User: What is the target, and where does the binder sit?

Advisor: It is a phospholipase D family protein from Burkholderia glumae, possibly a single domain. An antibody Fv is modelled against a patch of helices and loops. Structures and binding effects are all computational predictions, not experimental measurements.

User: The target sequence is: MLSVIDSARSELDVAAYELTNRHIVTHLMARARAGVQVRVVLDRSQLDGRGSKLPELAAAGIPVRIDLAVPLMHDKFIVADRDTTQTGSMNYTQAGALHNAENVLVIWHHAAVAAAAFSAWTKLWDESQPYPGRQ

The starting Fv is: VH: EVQLVESGGGLVQPGGSLRLSCAASGYTFTDYWIHWVRQAPGKGLEWIGGINPDDGVAIFSPKFKGRFTISADTSKNTAYLQMNSLRAEDTAVYYCARLNLRKGFDYWGQGTLVTVSS VL: DIQMTQSPSSLSASVGDRVTITCRASSSIDGLFLHWYQQKPGKAPKLLIYSGSSLESGVPSRFSGSRSGTDFTLTISSLQPEDFATYYCQQTNIPPTFGQGTKVEIK

In silico complex, binder last:
Amino acid sequence: MLSVIDSARSELDVAAYELTNRHIVTHLMARARAGVQVRVVLDRSQLDGRGSKLPELAAAGIPVRIDLAVPLMHDKFIVADRDTTQTGSMNYTQAGALHNAENVLVIWHHAAVAAAAFSAWTKLWDESQPYPGRQ
Amino acid sequence: EVQLVESGGGLVQPGGSLRLSCAASGYTFTDYWIHWVRQAPGKGLEWIGGINPDDGVAIFSPKFKGRFTISADTSKNTAYLQMNSLRAEDTAVYYCARLNLRKGFDYWGQGTLVTVSS
Amino acid sequence: DIQMTQSPSSLSASVGDRVTITCRASSSIDGLFLHWYQQKPGKAPKLLIYSGSSLESGVPSRFSGSRSGTDFTLTISSLQPEDFATYYCQQTNIPPTFGQGTKVEIK
């Protein structure tokens, strides 16, 4: 999981139901500081507090959007550089990484799969509301 | 019931330092950000910064970055505001507040007074 | 940064009056992130209205929040003695910012 994030050289497009894992967030912020375009779309449940990393992502200048167009956005995938895709059942939480029985699939350097994933990500992004952090 | 209790305020000389505490109870401490807000006598509310106790990441108003730091101790359910190089204009009541991203600052402490006397 | 401008800065009113306070954001914000607080002298602020129009638990129904364009409005339909206080709007985008406050005083 972290290896996909750390491999990105130009962009990272993230869709997550929950994104509260500090290691994942720290690595996303590090890629953004290195000049990688990082964008994140999250489910509305991330407004409920539960260890939310929204304020720190926003403060780092990472564009975050909340999907309010549907009752539940349950997608869990990352597209790196439009050529690498990570998908599976795992939420990006500490519990998902350490305790849950989850699947993670990484498809390295496969432009056709990544294009399909990016199209799905773009639909989520376009329907979602900004959680604006300007600084 | 959710409670936030500030402590550590008092009188300090210009250039001095002071550490404020915000003791939290009645909820899971790591589930919510804690923010610091101050209010100078007769003035409005001014945001200082906040911390996510889950990972220790702090964010700051640019006005205070470099002079103030924020930390949390999850074993004590307590957030801290370390204030350095204090000035007369830092005289204020300092509040901590819990951030609920849906509701805003849903719980506040009663505040602690910091007086910086030249 | 998004500045919040409240009007008026103060007002005088009698018990039973209808009171309206306006808060304008310097940039468009989603009402989901706009909240109202009441503060009595010597006390901490108290959450009153969240997400533009939702009443916090225990807040009397005489308080309401609404939006018209870029303006957010707090209304007290029939002012009571305990409502004499200072009211603040706040947006919770990053960085969070408050309006300058509106002091409601007895006439």
């Amino acid at each position: 999981m972290l290896s996909v994030i750390d491999s990105a050289r130009s962009e990272l497009d993230v869709a997550a139901y929950e994104l509260t894992n500090r290691h994942i967030v720290t690595h996303l912020m590090a890629r953004a500081r290195a000049g990688v375009q990082v964008r994140v779309v999250l489910d509305r449940s991330q407004l409920d507090g539960r260890g939310s990393k929204l304020p720190e992502l926003a403060a780092a200048g990472i564009p975050v959007r909340i999907d309010l167009a549907v009752p539940l956005m349950h997608d869990k995938f990352i597209v790196a550089d439009r050529d690498t895709t990570q998908t599976g059942s795992m939420n990006y939480t500490q519990a998902g990484a350490l305790h849950n029985a989850e699947n993670v699939l990484v498809i390295w350097h496969h432009a056709a799969v990544a294009a399909a994933a990016f199209s799905a990500w773009t639909k989520l992004w376009d329907e979602s509301q900004p959680y604006p952090g300007r600084q | 019931e959710v409670q936030l209790v500030e402590s550590g305020g008092g009188l300090v000389q210009p250039g001095g330092s002071l550490r404020l505490s915000c003791a939290a109870s009645g909820y899971t401490f790591t589930d919510y950000w804690i923010h610091w807000v101050r209010q100078a006598p007769g003035k409005g509310l001014e945001w200082i910064g906040g911390i996510n106790p889950d990972d220790g990441v702090a964010i700051f108003s640019p006005k205070f970055k470099g002079r103030f730091t924020i930390s949390a101790d999850t074993s004590k359910n307590t957030a801290y505001l370390q204030m350095n190089s204090l000035r007369a204009e830092d005289t204020a009541v300092y509040y901590c507040a819990r951030l609920n991203l849906r509701k805003g600052f849903d719980y506040w402490g009663q505040g602690t007074l910091v007086t910086v006397s030249s | 940064d998004i500045q919040m401008t409240q009007s008026p800065s103060s007002l005088s009113a009698s018990v039973g009056d209808r009171v309206t306070i306006t808060c304008r954001a310097s940039s468009s914000i989603d009402g989901l992130f706009l909240h109202w607080y009441q503060q009595k002298p010597g006390k901490a602020p108290k959450l009153l209205i969240y997400s533009g129009s939702s009443l916090e638990s225990g807040v009397p129904s005489r308080f309401s929040g609404s939006r018209s364009g870029t303006d957010f409005t707090l209304t007290i339909s029939s002012l009571q003695p305990e409502d004499f206080a200072t009211y603040y709007c706040q947006q919770t985008n990053i960085p969070p910012t408050f309006g300058q406050g509106t002091k409601v005083e007895i006439k």

How are residues numbered?

Advisor: Sequentially along each chain. Binder residues are marked heavy or light; all others are the target's. The site centres on Leu47 to Ala59, alongside a loop containing Tyr131.

User: What does heavy Arg102Ala + light Thr92Val do?

Advisor: Predicted binding is greatly reduced, with no reliable pose. Heavy Arg102 forms a salt bridge with Asp48 that alanine cannot make, while light Thr92 only grazes Tyr131. The lost bridge is the likelier cause, though neither mutation is isolated.

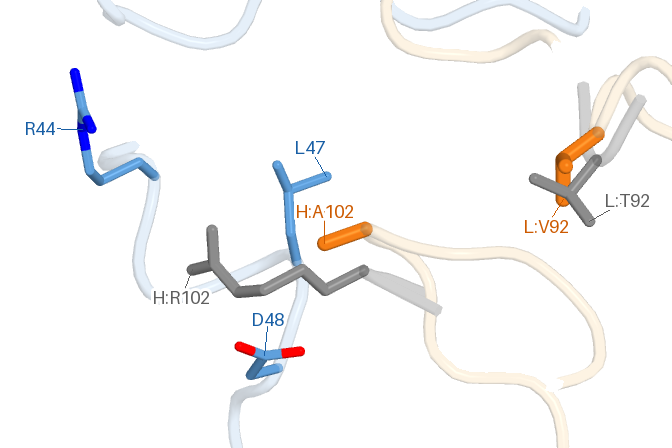
Heavy Arg102Ala + light Thr92Val near Leu47 and Asp48, with old side chains gray, new ones orange and target residues blue. Here and below, any dashes link polar atoms that lie close in one sampled model; the text follows the consensus of the predictions, so the two can differ.

User: And light Ile94Leu?

Advisor: Predicted affinity decreases. Isoleucine rests against Pro55, Ala58 and Ala59, but the leucine candidate cannot be placed with confidence. Its different branching may fit less well in this design.

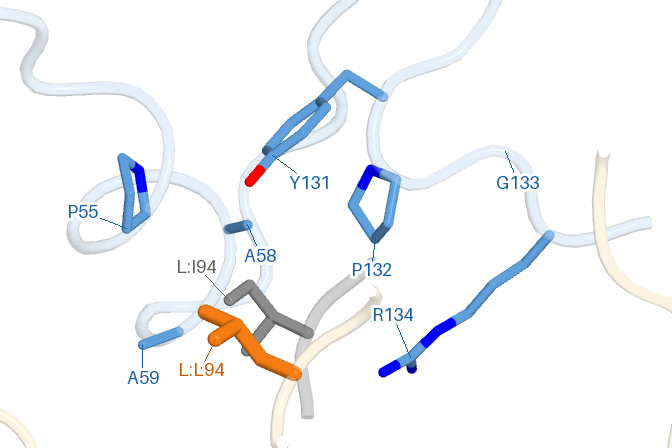
Light Ile94Leu beside Pro55, Ala58 and Ala59.

User: What about light Phe33Ile?

Advisor: It is predicted to bind far more weakly, and its placement is uncertain. Phenylalanine lies against Tyr131, which probably suits a flat ring better than a shorter, branched side chain.

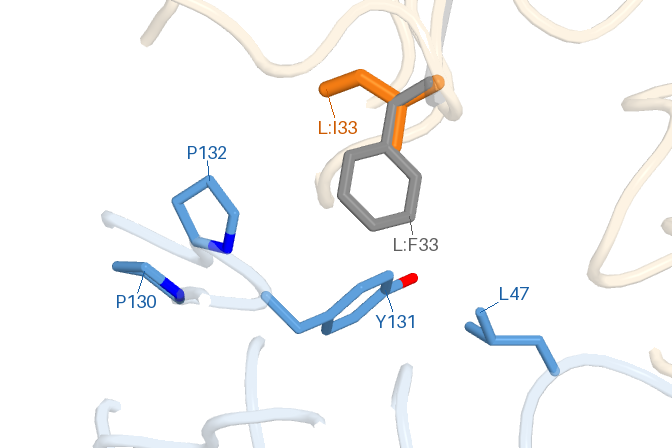
Light Phe33Ile, overlaid on the earlier pose, near Leu47 and Tyr131.

User: How does heavy Asn100Thr + light Asp30Leu fare?

Advisor: Predicted binding is improved, making this the running best. Asparagine only brushes Leu47, whereas threonine sits against Asp48; leucine firms up aspartate's faint contact with Gln129. Light Phe33 also reaches Leu47, light Ile94 meets Tyr131, and light Thr92 gains a backbone hydrogen bond to Tyr131. Closer packing may explain the gain, which belongs to the pair.

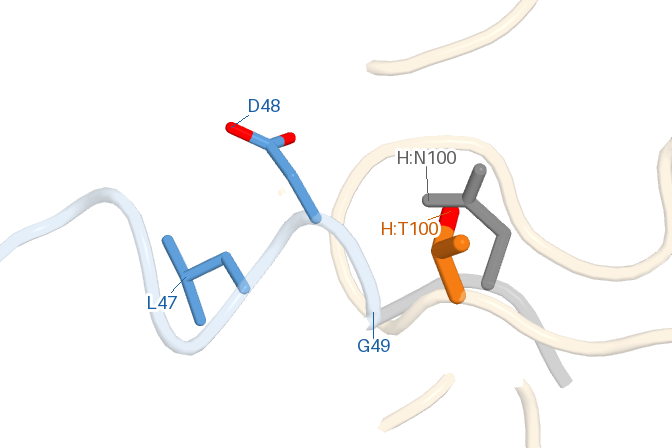
Heavy Asn100Thr beside Leu47, Asp48 and Gly49.

User: What happens with heavy Tyr32Asn + heavy Leu101Trp?

Advisor: Predicted affinity decreases sharply, leaving no dependable pose. Heavy Tyr32 hardly reaches Asp48, but heavy Leu101 nestles among Leu47, Leu54, Pro55 and Tyr131. Tryptophan may overfill that hydrophobic space, though either mutation could contribute.

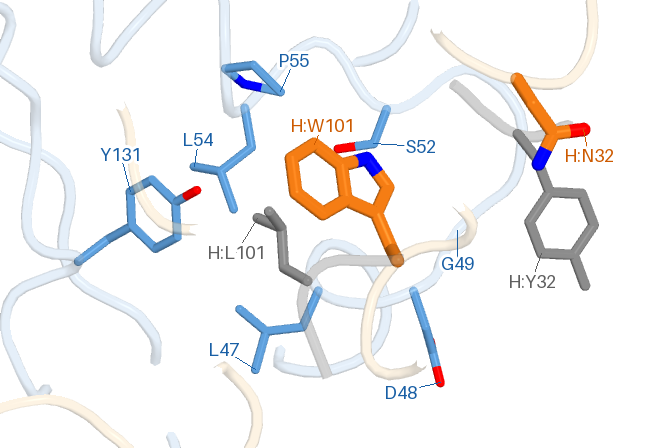
Heavy Tyr32Asn + heavy Leu101Trp near Leu47, Leu54, Pro55 and Tyr131.

User: And heavy Asp31Ala + heavy Trp33Asn?

Advisor: This candidate is far inferior by the score and has no settled position. Heavy Asp31 bonds to Arg50 and Gly51 through its backbone, which alanine could preserve. Heavy Trp33 covers Pro55 and Glu56 and hydrogen-bonds to the Ser52 backbone, so losing its ring plausibly costs more.

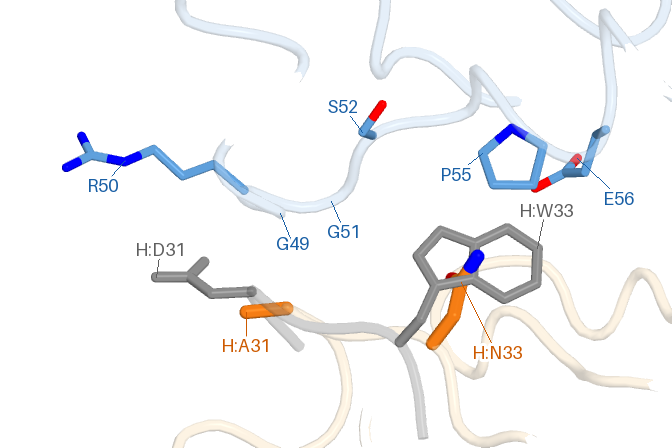
Heavy Asp31Ala + heavy Trp33Asn near Arg50, Ser52, Pro55 and Glu56.

User: What comes of heavy Thr30Arg + light Leu32Ile?

Advisor: Predicted affinity increases, and both carry into the running best. The contacts do not explain why: heavy position 30 still only skims Gly51, and light position 32 still leans on Leu68. Heavy Arg102 even comes near the like-charged Arg44.

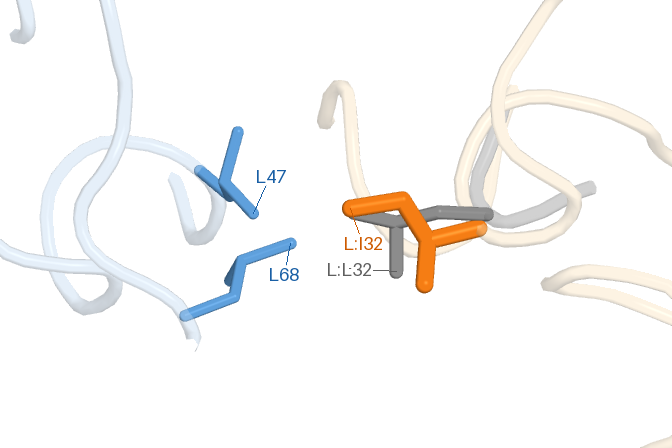
Light Leu32Ile near Leu47 and Leu68.

User: How about heavy Tyr32Leu + light Leu30Arg?

Advisor: Predicted binding is strongly reduced, without a trustworthy pose. A charged side chain replaces the leucine against Gln129. Heavy Tyr32 has little target contact but might support its own loop, so the cause remains open.

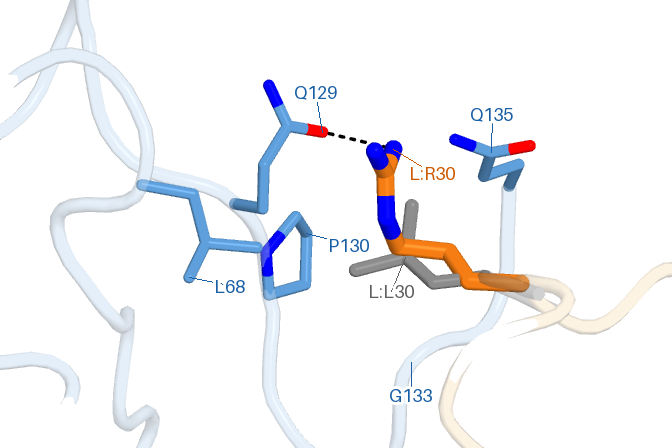
Light Leu30Arg near Gln129 and Pro130.

User: What does heavy Asp54Gln + heavy Arg102Trp give?

Advisor: The candidate is predicted to bind much more weakly and cannot be reliably positioned. Neutral replacements remove both heavy Asp54's salt bridge with Lys53 and heavy Arg102's with Asp48, and either loss could matter.

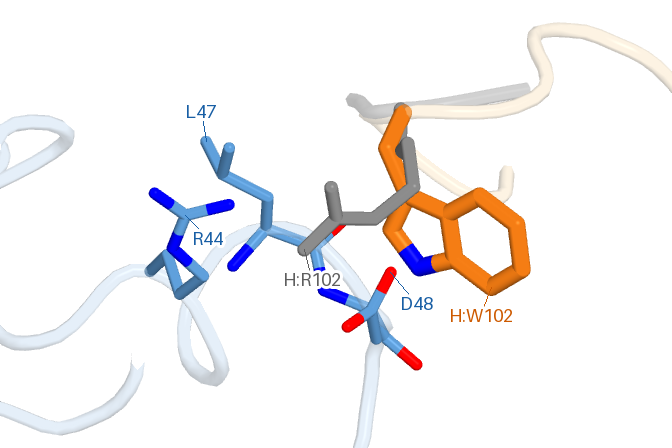
Heavy Arg102Trp, overlaid on the earlier pose, near Arg44, Leu47 and Asp48.

User: And heavy Arg30Gln + heavy Arg102Trp?

Advisor: Predicted affinity decreases steeply, again with an unresolved pose. Heavy Asp54 is intact here and heavy Arg30 is marginal beside Gly51, which points toward the missing positive charge opposite Asp48.

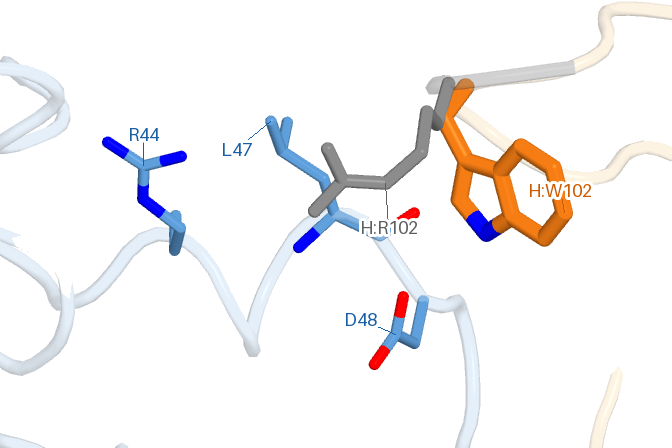
Heavy Arg102Trp beside Arg44, Leu47 and Asp48.

User: What about heavy Thr100Lys + light Ile94Phe?

Advisor: It is inferior by the score. Despite its charge, lysine scarcely meets Asp48, where threonine sits snugly. Phenylalanine gains Ala58 and keeps Ala59 but loses Pro55 and Tyr131. Heavy Leu101 and heavy Arg102 also lose their backbone bonds to Leu47, suggesting that the extra bulk unseats their loop.

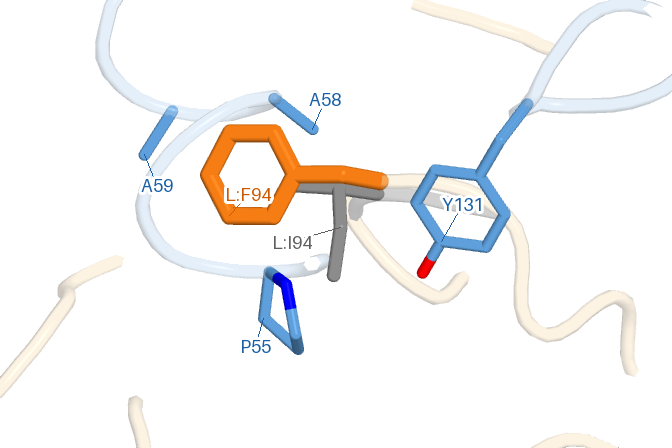
Light Ile94Phe near Pro55, Ala58, Ala59 and Tyr131.

User: How does heavy Asp55Val + heavy Thr100Ser do?

Advisor: Predicted binding is heavily reduced, and no convincing pose emerges. Heavy Asp55 touches Arg22 and forms a salt bridge with Lys53, though it lies near the acidic Glu56. Valine drops that charge, and serine lacks the methyl group of the threonine beside Asp48; either may be responsible.

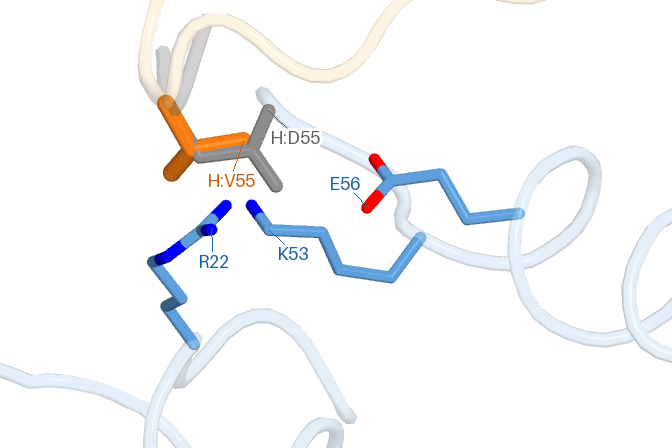
Heavy Asp55Val, overlaid on the earlier pose, near Arg22, Lys53 and Glu56.

User: And light Asn93Tyr?

Advisor: This candidate is predicted to bind more tightly and becomes the running best. Both residues contact Tyr131 and Pro132, but tyrosine's broad ring probably covers them better. The gain comes despite heavy Asp54 losing touch with Gly51.

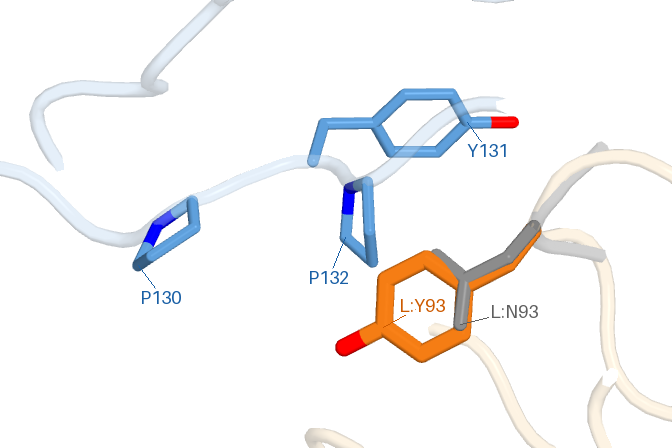
Light Asn93Tyr beside Tyr131 and Pro132.

User: What does heavy Asp55Glu + light Leu30Tyr do?

Advisor: Predicted affinity decreases drastically, with the pose in doubt. Glutamate keeps the charge near Arg22 and Lys53 but might reach closer to Glu56, while tyrosine may crowd Gln129. Their effects cannot be separated.

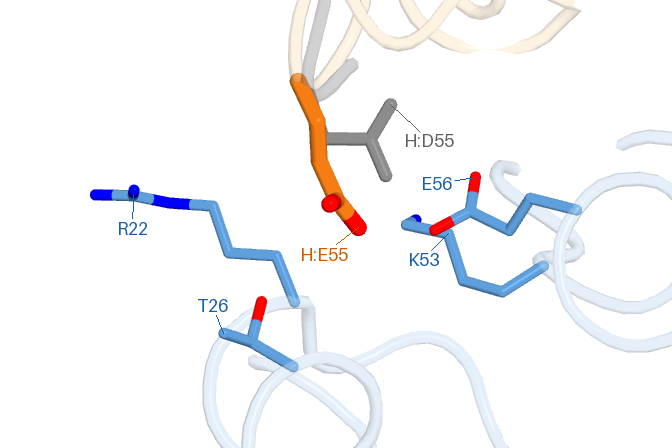
Heavy Asp55Glu near Arg22, Lys53 and Glu56.

User: What about light Ile94Leu on the running best?

Advisor: Predicted binding is essentially unchanged, so isoleucine stays. Leucine keeps Pro55, Ala59 and Tyr131 and adds Gly133. The same mutation is unfavorable in the starting design, so tolerance apparently depends on the surrounding residues.

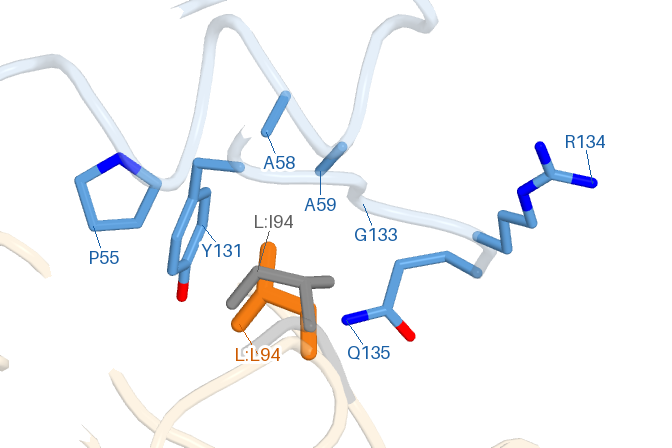
Light Ile94Leu near Pro55, Ala59, Tyr131 and Gly133.

User: And light Thr92Leu + light Ile94Leu?

Advisor: The candidate is about level by the score, and neither mutation is kept. Light position 92 retains its backbone hydrogen bond to Tyr131, which seems not to need threonine. Light Leu94 trades Pro55 for Ala58 and Gly133.

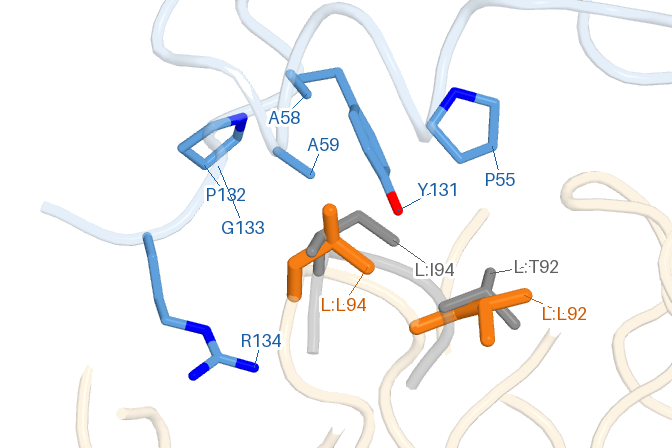
Light Thr92Leu + light Ile94Leu near Ala58, Ala59, Tyr131 and Gly133.

User: How does heavy Asp31Gly + heavy Asp55Pro fare?

Advisor: Predicted binding is greatly reduced, with no credible placement. Glycine may loosen the backbone that bonds to Arg50 and Gly51, while proline constrains its loop and removes the charge near Arg22 and Lys53.

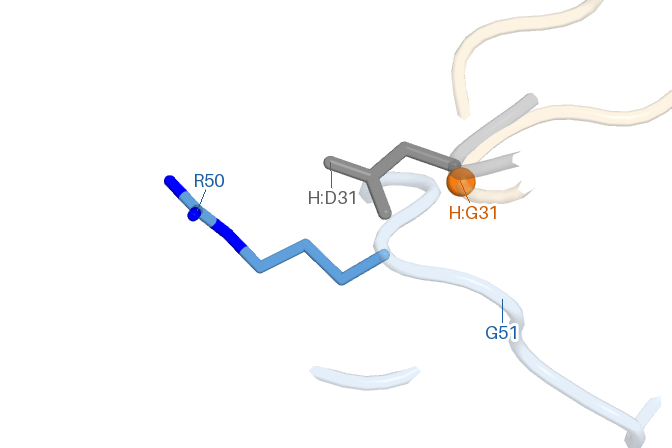
Heavy Asp31Gly, overlaid on the earlier pose, beside Arg50 and Gly51.

User: Which design is best overall?

Advisor: The one carrying heavy Thr30Arg + heavy Asn100Thr + light Asp30Leu + light Leu32Ile + light Asn93Tyr. It is predicted to bind far more tightly than the start, with a moderately confident interface.

Its sequence is: VH: EVQLVESGGGLVQPGGSLRLSCAASGYTFRDYWIHWVRQAPGKGLEWIGGINPDDGVAIFSPKFKGRFTISADTSKNTAYLQMNSLRAEDTAVYYCARLTLRKGFDYWGQGTLVTVSS VL: DIQMTQSPSSLSASVGDRVTITCRASSSILGIFLHWYQQKPGKAPKLLIYSGSSLESGVPSRFSGSRSGTDFTLTISSLQPEDFATYYCQQTYIPPTFGQGTKVEIK

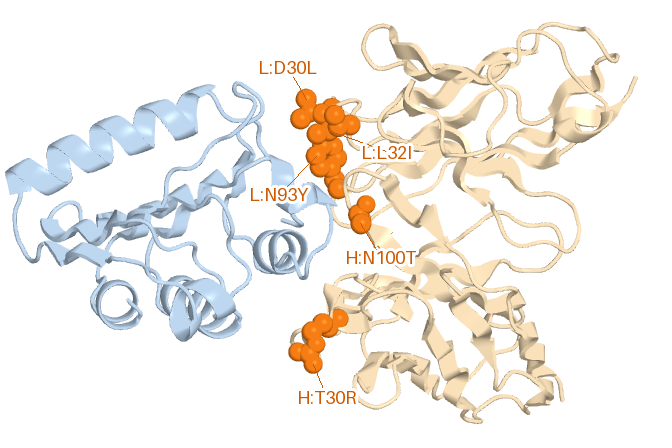
The final complex, target pale blue and binder pale orange, with side chains that differ from the start as orange spheres.

User: What does this target want from a binder?

Advisor: The predictions favor a hydrophobic centre edged by complementary charges. Around Tyr131, single mutations support aromatic rings at light 33 and 93, and isoleucine at light 94, where leucine is tolerated only in the later design.

Paired mutations suggest, less firmly, keeping heavy Leu101 among Leu47, Leu54 and Pro55, heavy Trp33 over Pro55 and Glu56, and light Leu30 against Gln129. They also favor heavy Arg102 and the compact heavy Thr100 at Asp48, heavy Asp54 and heavy Asp55 near Lys53, and heavy Asp31 along Arg50 and Gly51. The predictions argue against removing those charges or rings, or adding bulk at heavy 100, heavy 101 or light 94.